Designing a nanobody against a mycobacterial glyoxalase

The starting design is a nanobody that lies across strands and loops of a glyoxalase from Mycobacterium sp. Root135.

Target: MTDQLITSIQCVAVPVADQDRTKALFEEIGFTTTMDTELQPGFRWIELAAPAGHASIVEVLTGQELPTGVDTGIRLLTRDPRPATRDARAALAAKGLDVGEHLGWESVPLMFSFRDFDGNRLYVSQHG

Starting nanobody: EVQLVESGGGLVEAGGSLRLSCVASGLTGIIEIMAWFRQVPGQEREFVSHINVFDGSTYYADSVKGRFTISRDNAKNAMYLQMNELKPDDTAVYYCAAIILDPSAPSSDVFSSFWGQGTQVTVSS

This is the structural model for those sequences.
């Protein structure tokens, strides 16, 4: 157990019904599309990276193996010191998404969760 | 039911040290942040320090930097505040606080905050 055979996570998948809609959402909150290509007919690979991120989000068209509406466990970080967490929350809410109340005190990171257009839960935390 | 219980307060002479402890019990979720606040009667609660449970990062109010150290013991669900070089201005009731994620919550309001009842620290000149 002392050796690290796995070094990192390259990407995590988010199941979506409309890849363009969710791509636009992630781009609005700070992600950059690093790949958007049809690898074969009916199979479009979209990869999104945060500017300082080590792992990417891959949009997977929903189907037999990945239902939507899941708790993804994905935790997104925002920049500090600007109130980026409040701005990110406002941007998500402006899209009509289900966005939770943020929680935090002065000097303690703000955090909240939201559901994307497909009902998948993601989490946002202020970088601390 | 989530409970946070502080201990380790007391009377100490200026320049002395104390170690506060906070033990969490009754957890129904995942602790995200543990923090210390303090309050002098008639004043608003003042932030002292916090620790992020996932990455271990710490943050301190300017008034305590270099003198106080926050740490935690995940096995015991415990957090500590080592207070060195205490000053009369550090006299206050010290509160443990936590932000806890309930991943089973049906709504997007998955974070809740919890507070202990406080422990008195008195620094005599």
């Amino acid at each position: 157990m002392t050796d690290q055979l796995i070094t990192s996570i390259q990407c995590v998948a988010v199941p979506v019904a409309d890849q363009d809609r969710t791509k636009a959402l992630f781009e609005e909150i700070g992600f950059t599309t690093t790949m958007d290509t049809e690898l074969q007919p009916g199979f479009r690979w979209i990869e999104l990276a945060a500017p300082a991120g080590h792992a990417s989000i891959v949009e997977v068209l929903t189907g037999q193996e990945l239902p939507t509406g899941v708790d993804t466990g994905i935790r997104l970080l925002t920049r500090d010191p600007r109130p980026a967490t409040r701005d990110a929350r406002a941007a998500l809410a402006a899209k009509g998404l289900d966005v939770g109340e943020h929680l935090g005190w002065e000097s303690v990171p703000l955090m909240f969760s939201f559901r994307d257009f497909d009902g998948n839960r993601l989490y946002v935390s202020q970088h601390g | 039911e989530v409970q946070l219980v502080e201990s380790g307060g007391g009377l100490v002479e200026a320049g002395g040290s104390l170690r506060l402890s906070c033990v969490a019990s009754g957890l129904t979720g995942i602790i995200e942040i543990m923090a210390w606040f303090r309050q002098v009667p008639g004043q608003e609660r003042e932030f002292v320090s916090h620790i992020n449970v996932f990455d271990g990062s710490t943050y301190y109010a300017d008034s305590v930097k270099g003198r106080f150290t926050i740490s935690r013991d995940n096995a015991k669900n415990a957090m500590y505040l080592q207070m060195n070089e205490l000053k009369p201005d550090d006299t206050a009731v010290y509160y443990c606080a936590a932000i806890i994620l309930d991943p089973s919550a049906p709504s997007s309001d998955v974070f809740s905050s919890f507070w202990g009842q406080g422990t008195q620290v008195t620094v005599s000149s």

Numbering is sequential along each chain, with no antibody scheme. Every structure here is a model, and every gain or loss in binding is computed rather than measured.

The binder's CDR3 covers target L103, W105, M111 and Y123 and hydrogen-bonds to target D98, E101, S113 and R121. Its framework also touches target W105, while CDR1 and CDR2 meet the target's S107–P109 loop and R75. Each step mutates the template, the best design so far.

Problem: What does I33R do in CDR1?

Solution: It is expected to help. Isoleucine lay against target V108 and P109. Arginine touches target V108 and M111 and hydrogen-bonds to the backbone of the terminal G128, as binder N52 now does too. Its long stem and polar tip seem to suit a greasy patch with exposed backbone beyond. I33R enters the template.

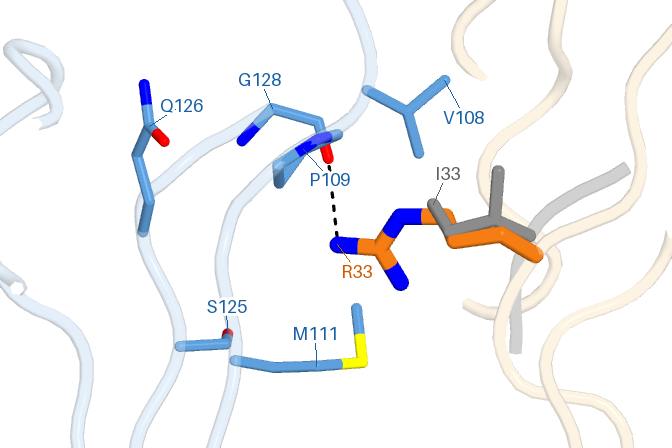
I33R near target V108, M111 and G128, with the old side chain gray, the new one orange and target residues blue. Only one of the repeated predictions is pictured each time, with dashes for its possible hydrogen bonds; the text goes by what most predictions agree on, which may be fewer bonds.

Problem: How does L101H fare in CDR3?

Solution: It comes out behind in the prediction. Histidine keeps leucine's contact with target Y123 and adds a hydrogen bond to it. However, binder R33 and N52 lose their bonds to target G128, and a new one from binder Y59 apparently cannot compensate. Leucine stays.

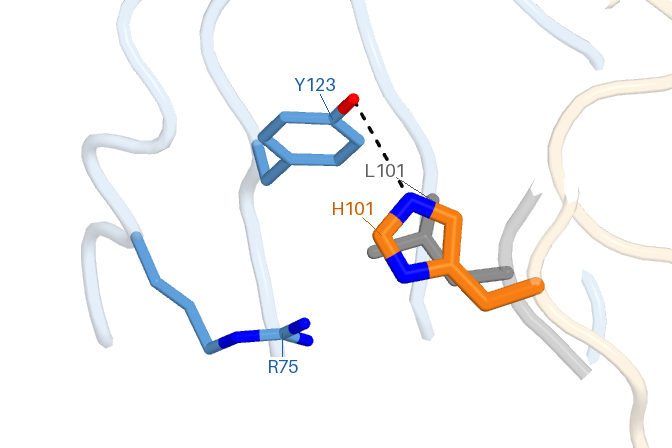
L101H beside target R75 and Y123.

Problem: What follows from P103L/P106N/S107R/S113L, all in CDR3?

Solution: The predicted effect is strongly negative, and the binder cannot be placed reliably. Binder S107 had bonded to target D98 and R121, so arginine there might repel R121. Losing the prolines might also loosen the loop, but no single mutation can be blamed. None is kept.

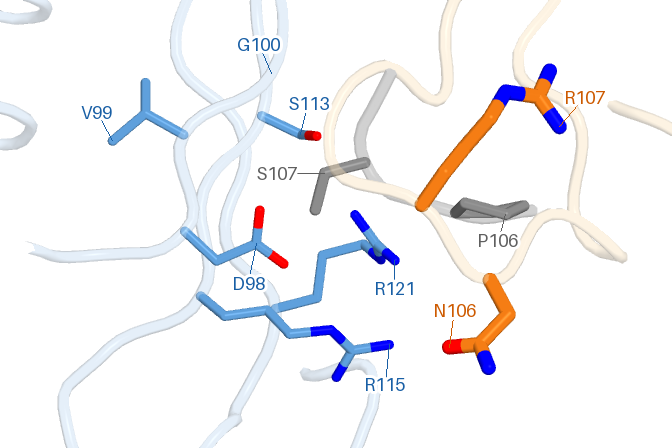
S107R and P106N overlaid on the earlier pose, near target D98, R115 and R121.

Problem: Does F111Y in CDR3 make a difference?

Solution: It is predicted to be neutral. Both rings nestle among target L103, M111, F112 and Y123, and the added hydroxyl finds no hydrogen-bond partner on the target. The template keeps phenylalanine.

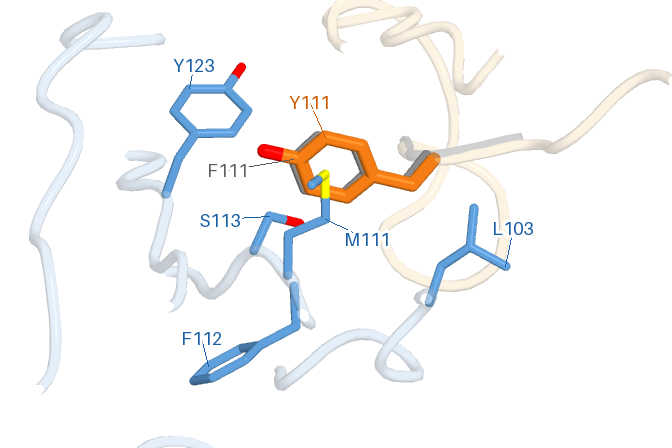
F111Y among target L103, M111, F112 and Y123.

Problem: What about F54Y/Y59F in CDR2 together with L101F/F111M in CDR3?

Solution: The set is expected to reduce affinity. Binder position 54 loses touch with target R75, while the other mutated positions keep their partners. Binder R33 trades its bond to target G128 for bonds to P109 and S125. The causes cannot be separated, and the template stands.

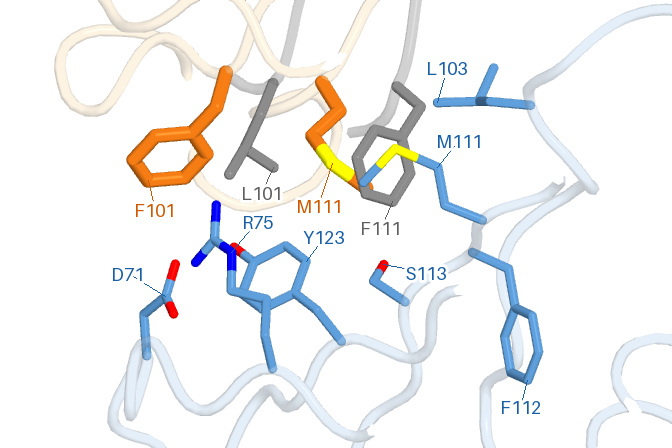
F111M and L101F near target L103, M111 and Y123.

Problem: How does lysine compare with arginine in R33K?

Solution: Lysine is expected to hurt. It still touches target V108 and M111 but makes no bond to G128, and binder V110 loses its contacts. Positive charge alone seems insufficient, perhaps because arginine reaches farther and offers more donors. R33 remains.

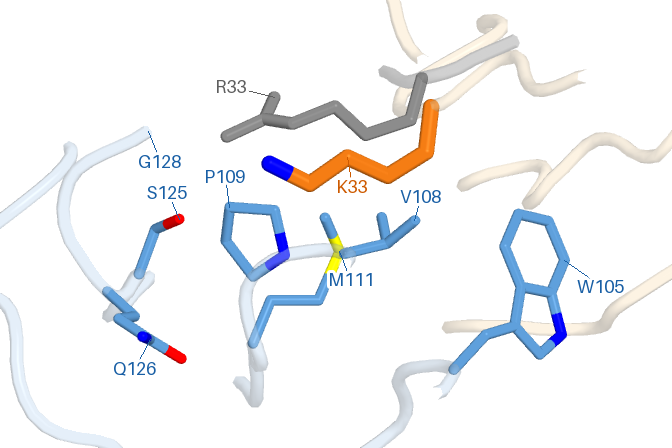
R33K near target V108, M111 and G128.

Problem: What is the effect of V110H in CDR3?

Solution: It is predicted to be deleterious. Valine rested against target S113, R121 and Y123. Histidine engages only R121, gaining a hydrogen bond while binder A105 and S107 lose bonds to that residue. The ring may displace its neighbours, and valine is retained.

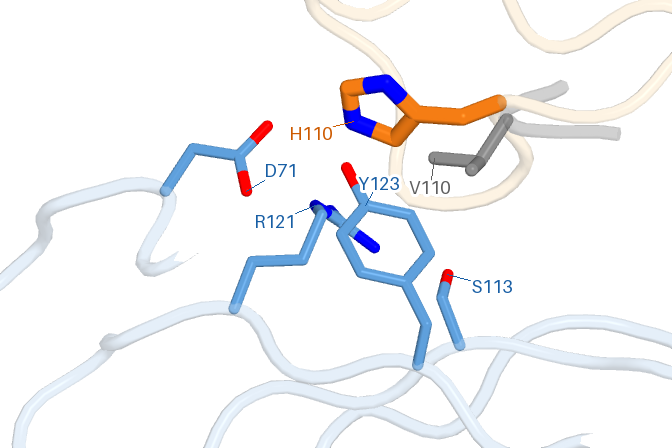
V110H beside target S113, R121 and Y123.

Problem: What happens with H50S in CDR2?

Solution: The predicted effect is negative. Histidine bonded to the backbone of target S107 and leaned on V108 and P109, whereas serine only grazes V108. The binder's bonds to target G128 vanish too, suggesting that histidine steadies this edge of the interface. H50 stays.

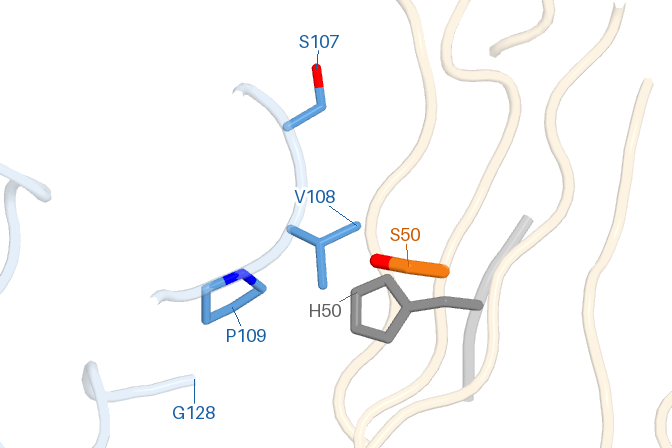
H50S near target S107, V108 and P109.

Problem: Where does S113G in CDR3 leave the design?

Solution: It comes out ahead in the prediction. Serine pressed against target L103 and W105, which glycine hardly reaches. The contacts do not explain the gain, though glycine may ease crowding or free the backbone. S113G joins the template.

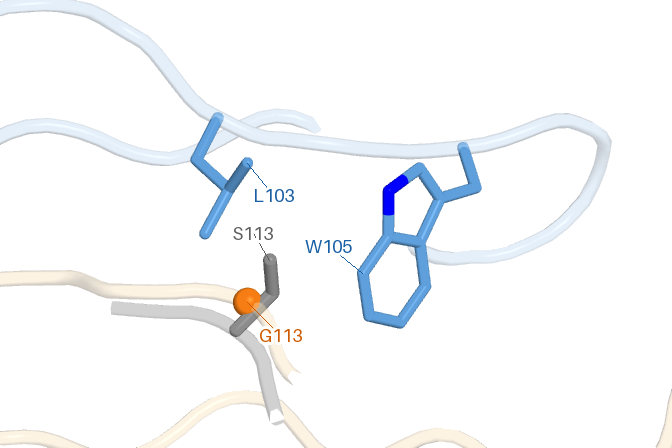
S113G beside target L103 and W105.

Problem: What does G113N do at that same position?

Solution: It is expected to hurt. Asparagine restores contact with target L103 and W105, but binder F37 leaves target V108 and binder V110 leaves target R121. A polar side chain may fit poorly against these hydrophobic residues. Glycine is kept.

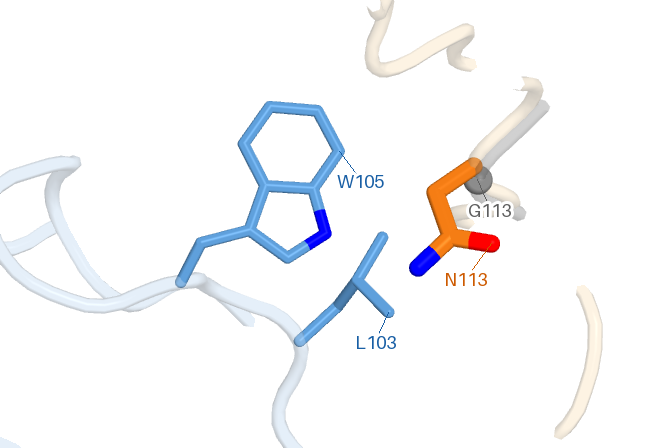
G113N beside target L103 and W105.

Problem: How does E32Q/I99D/S107Y/F111Y, spanning CDR1 and CDR3, fare?

Solution: It falls far behind in the prediction, with no dependable binding mode. Glutamine cannot form binder E32's salt bridge to target R75, aspartate brings charge where isoleucine met target L103, W105 and M111, and tyrosine replaces a serine bonded to target D98 and R121. Any of these could matter, and all four mutations are dropped.

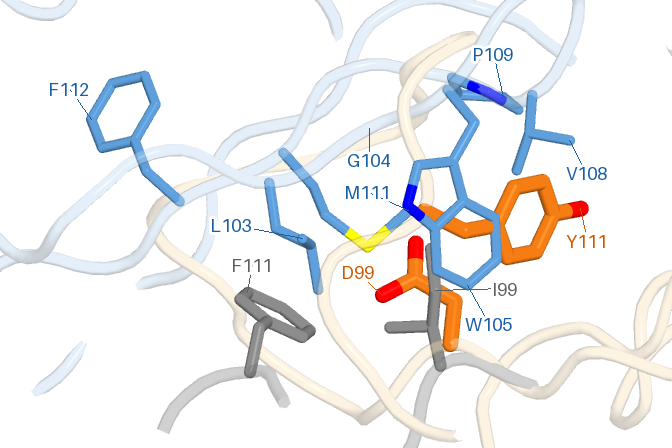
F111Y and I99D overlaid on the earlier pose, near target L103, W105 and M111.

Problem: And I99V/A105E/F111Y/F114M, within CDR3?

Solution: This set is predicted to be strongly deleterious, and its placement is uncertain. Valine may underfill the space by target L103, W105 and M111. Binder A105 had bonded to target R121 through its backbone, and binder F114 only brushed target W105. F111Y was neutral alone earlier, so suspicion falls on the others or the combination. The template is unchanged.

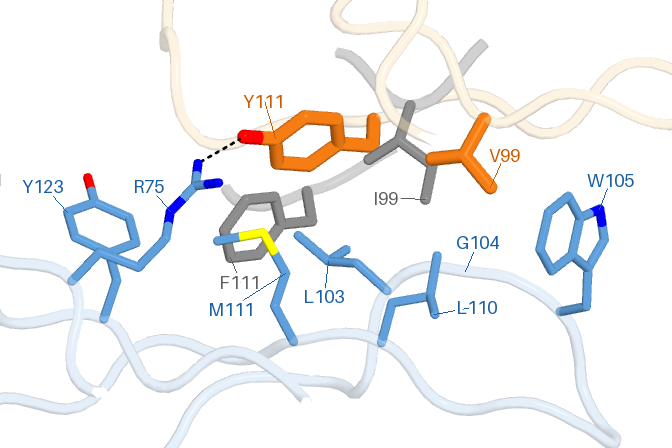
F111Y and I99V near target L103, W105 and M111.

Problem: What comes of I30R/F54L/A105S/S112L, spread over all three CDRs?

Solution: Together they are expected to enhance affinity. In the binder, position 30 stays clear of the target, 54 leaves target R75, 105 keeps its backbone bond to target R121, and 112 still skims target L103. Binder S108 gains hydrogen bonds to target D98, while binder S107 loses bonds to target D98 and R121. CDR3 may settle differently, but no one mutation earns the credit. All four enter the template.

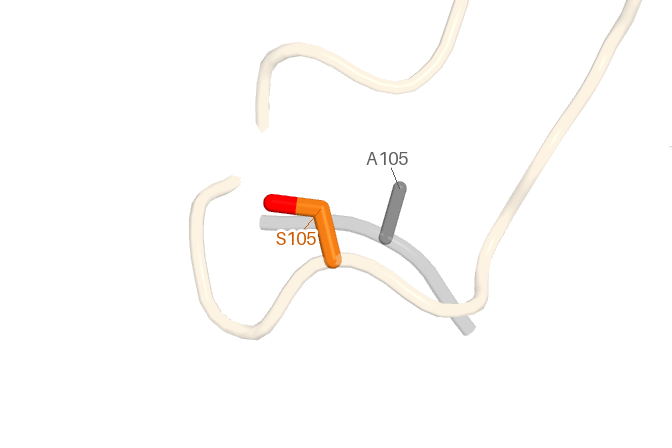
A105S, with no target residue close enough to be drawn.

Problem: What results from R33I in CDR1 with P106E/S108N/G113D in CDR3?

Solution: The predicted effect is large and negative. Binder N108 adds hydrogen bonds to target S113 and R121, D113 bonds to target W105, and E106 remains peripheral. Yet isoleucine forfeits the bond to target G128, and binder F37, F47 and Y59 lose contacts. Undoing the earlier gains at 33 and 113 plausibly contributes. The set is discarded.

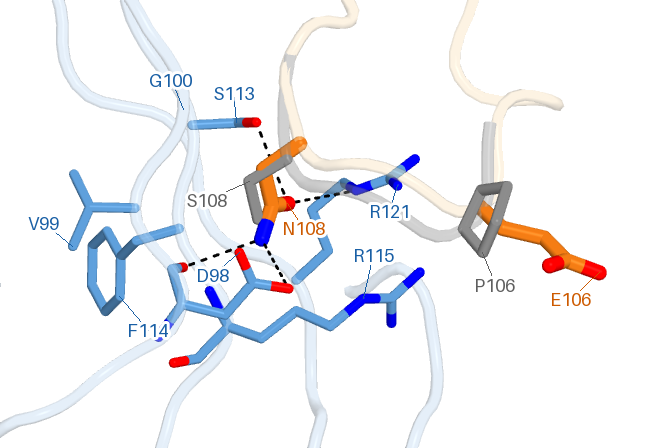
S108N and P106E near target D98, S113 and R121.

Problem: How does I99Y perform in CDR3?

Solution: It is expected to reduce affinity. Tyrosine keeps isoleucine's contacts with target L103, W105 and M111, reaches V108 and bonds to the M111 backbone. Binder F37 loses target V108, so the ring may crowd the site despite its extra contacts. Isoleucine stays.

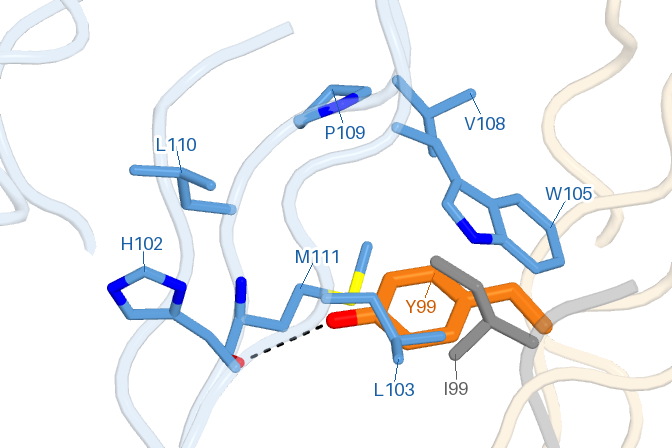
I99Y among target L103, W105, V108 and M111.

Problem: What does D109Y do in CDR3?

Solution: It is expected to hurt badly, and the model finds no convincing arrangement. Aspartate lay against target E101 and bonded to its backbone. A compact carboxylate is a good acceptor for backbone amides, a role that bulky tyrosine probably cannot fill here. D109 is retained.

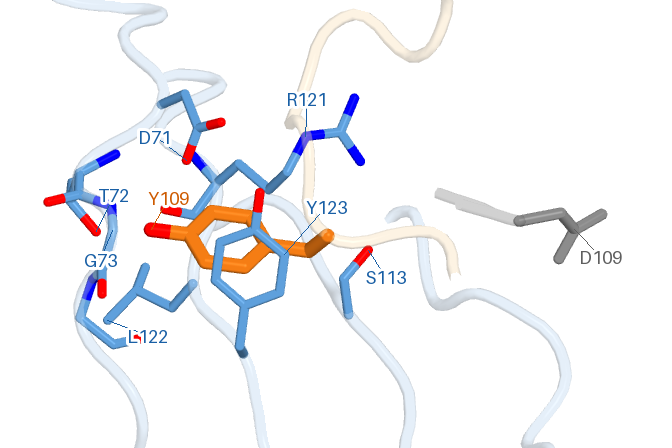
D109Y overlaid on the earlier pose, near target D71, R121 and Y123.

Problem: What about its neighbour, with S108L?

Solution: The variant comes out far behind in the prediction. Serine bonded to target D98 and S113 and touched V99, but leucine makes no lasting contact. Binder R33, F37 and Y59 also lose contacts, suggesting that the whole binder shifts without this polar anchor. Serine stays.

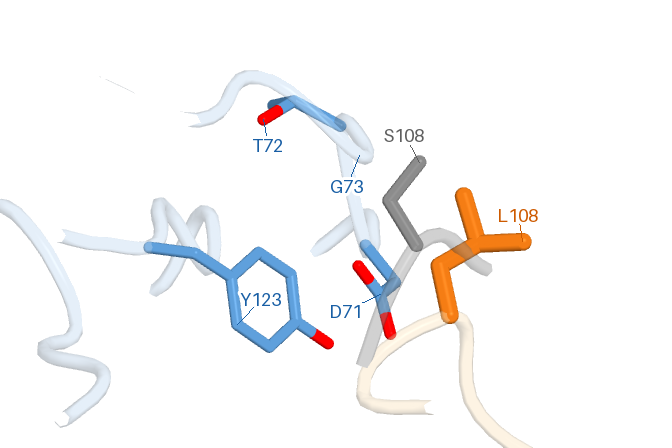
S108L with the old binder overlaid on the new pose, near target D71, T72, G73 and Y123.

The best design overall carries I30R/I33R/F54L/A105S/S112L/S113G. It comes out far ahead of the start in the prediction, with a confidently modelled interface.

Final nanobody: EVQLVESGGGLVEAGGSLRLSCVASGLTGRIERMAWFRQVPGQEREFVSHINVLDGSTYYADSVKGRFTISRDNAKNAMYLQMNELKPDDTAVYYCAAIILDPSSPSSDVFLGFWGQGTQVTVSS

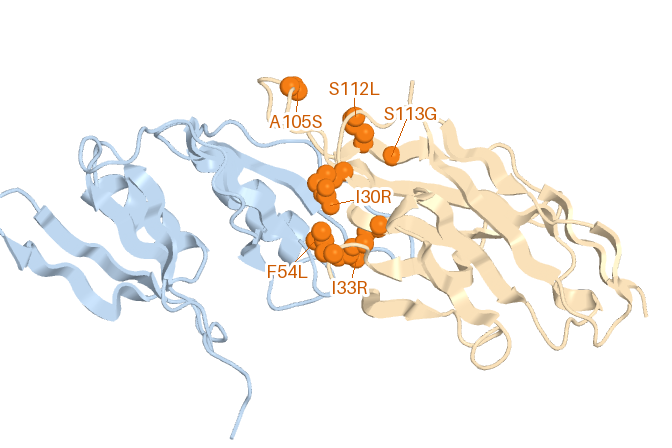
The final complex, with the target pale blue, the binder pale orange and side chains that differ from the start as orange spheres.

The predictions favor hydrophobic cover for target L103, W105, M111 and Y123, supplied by binder I99, L101, F111 and framework aromatics, with tyrosine tolerated at 111. Around this core they favor compact polar anchors: binder S108 at target D98 and S113, and binder D109 at the target E101 backbone. On the other side, they prefer binder R33 reaching target G128 and binder H50 holding the target's S107–P109 loop. Binder E32 retains its salt bridge to target R75, though it was never tested alone.

The predictions also favor glycine at binder position 113. They argue against bulky replacements at binder 99, 108, 109 and 110, against shortening 33 or 50, and against gaining a hydrogen bond at the expense of established contacts.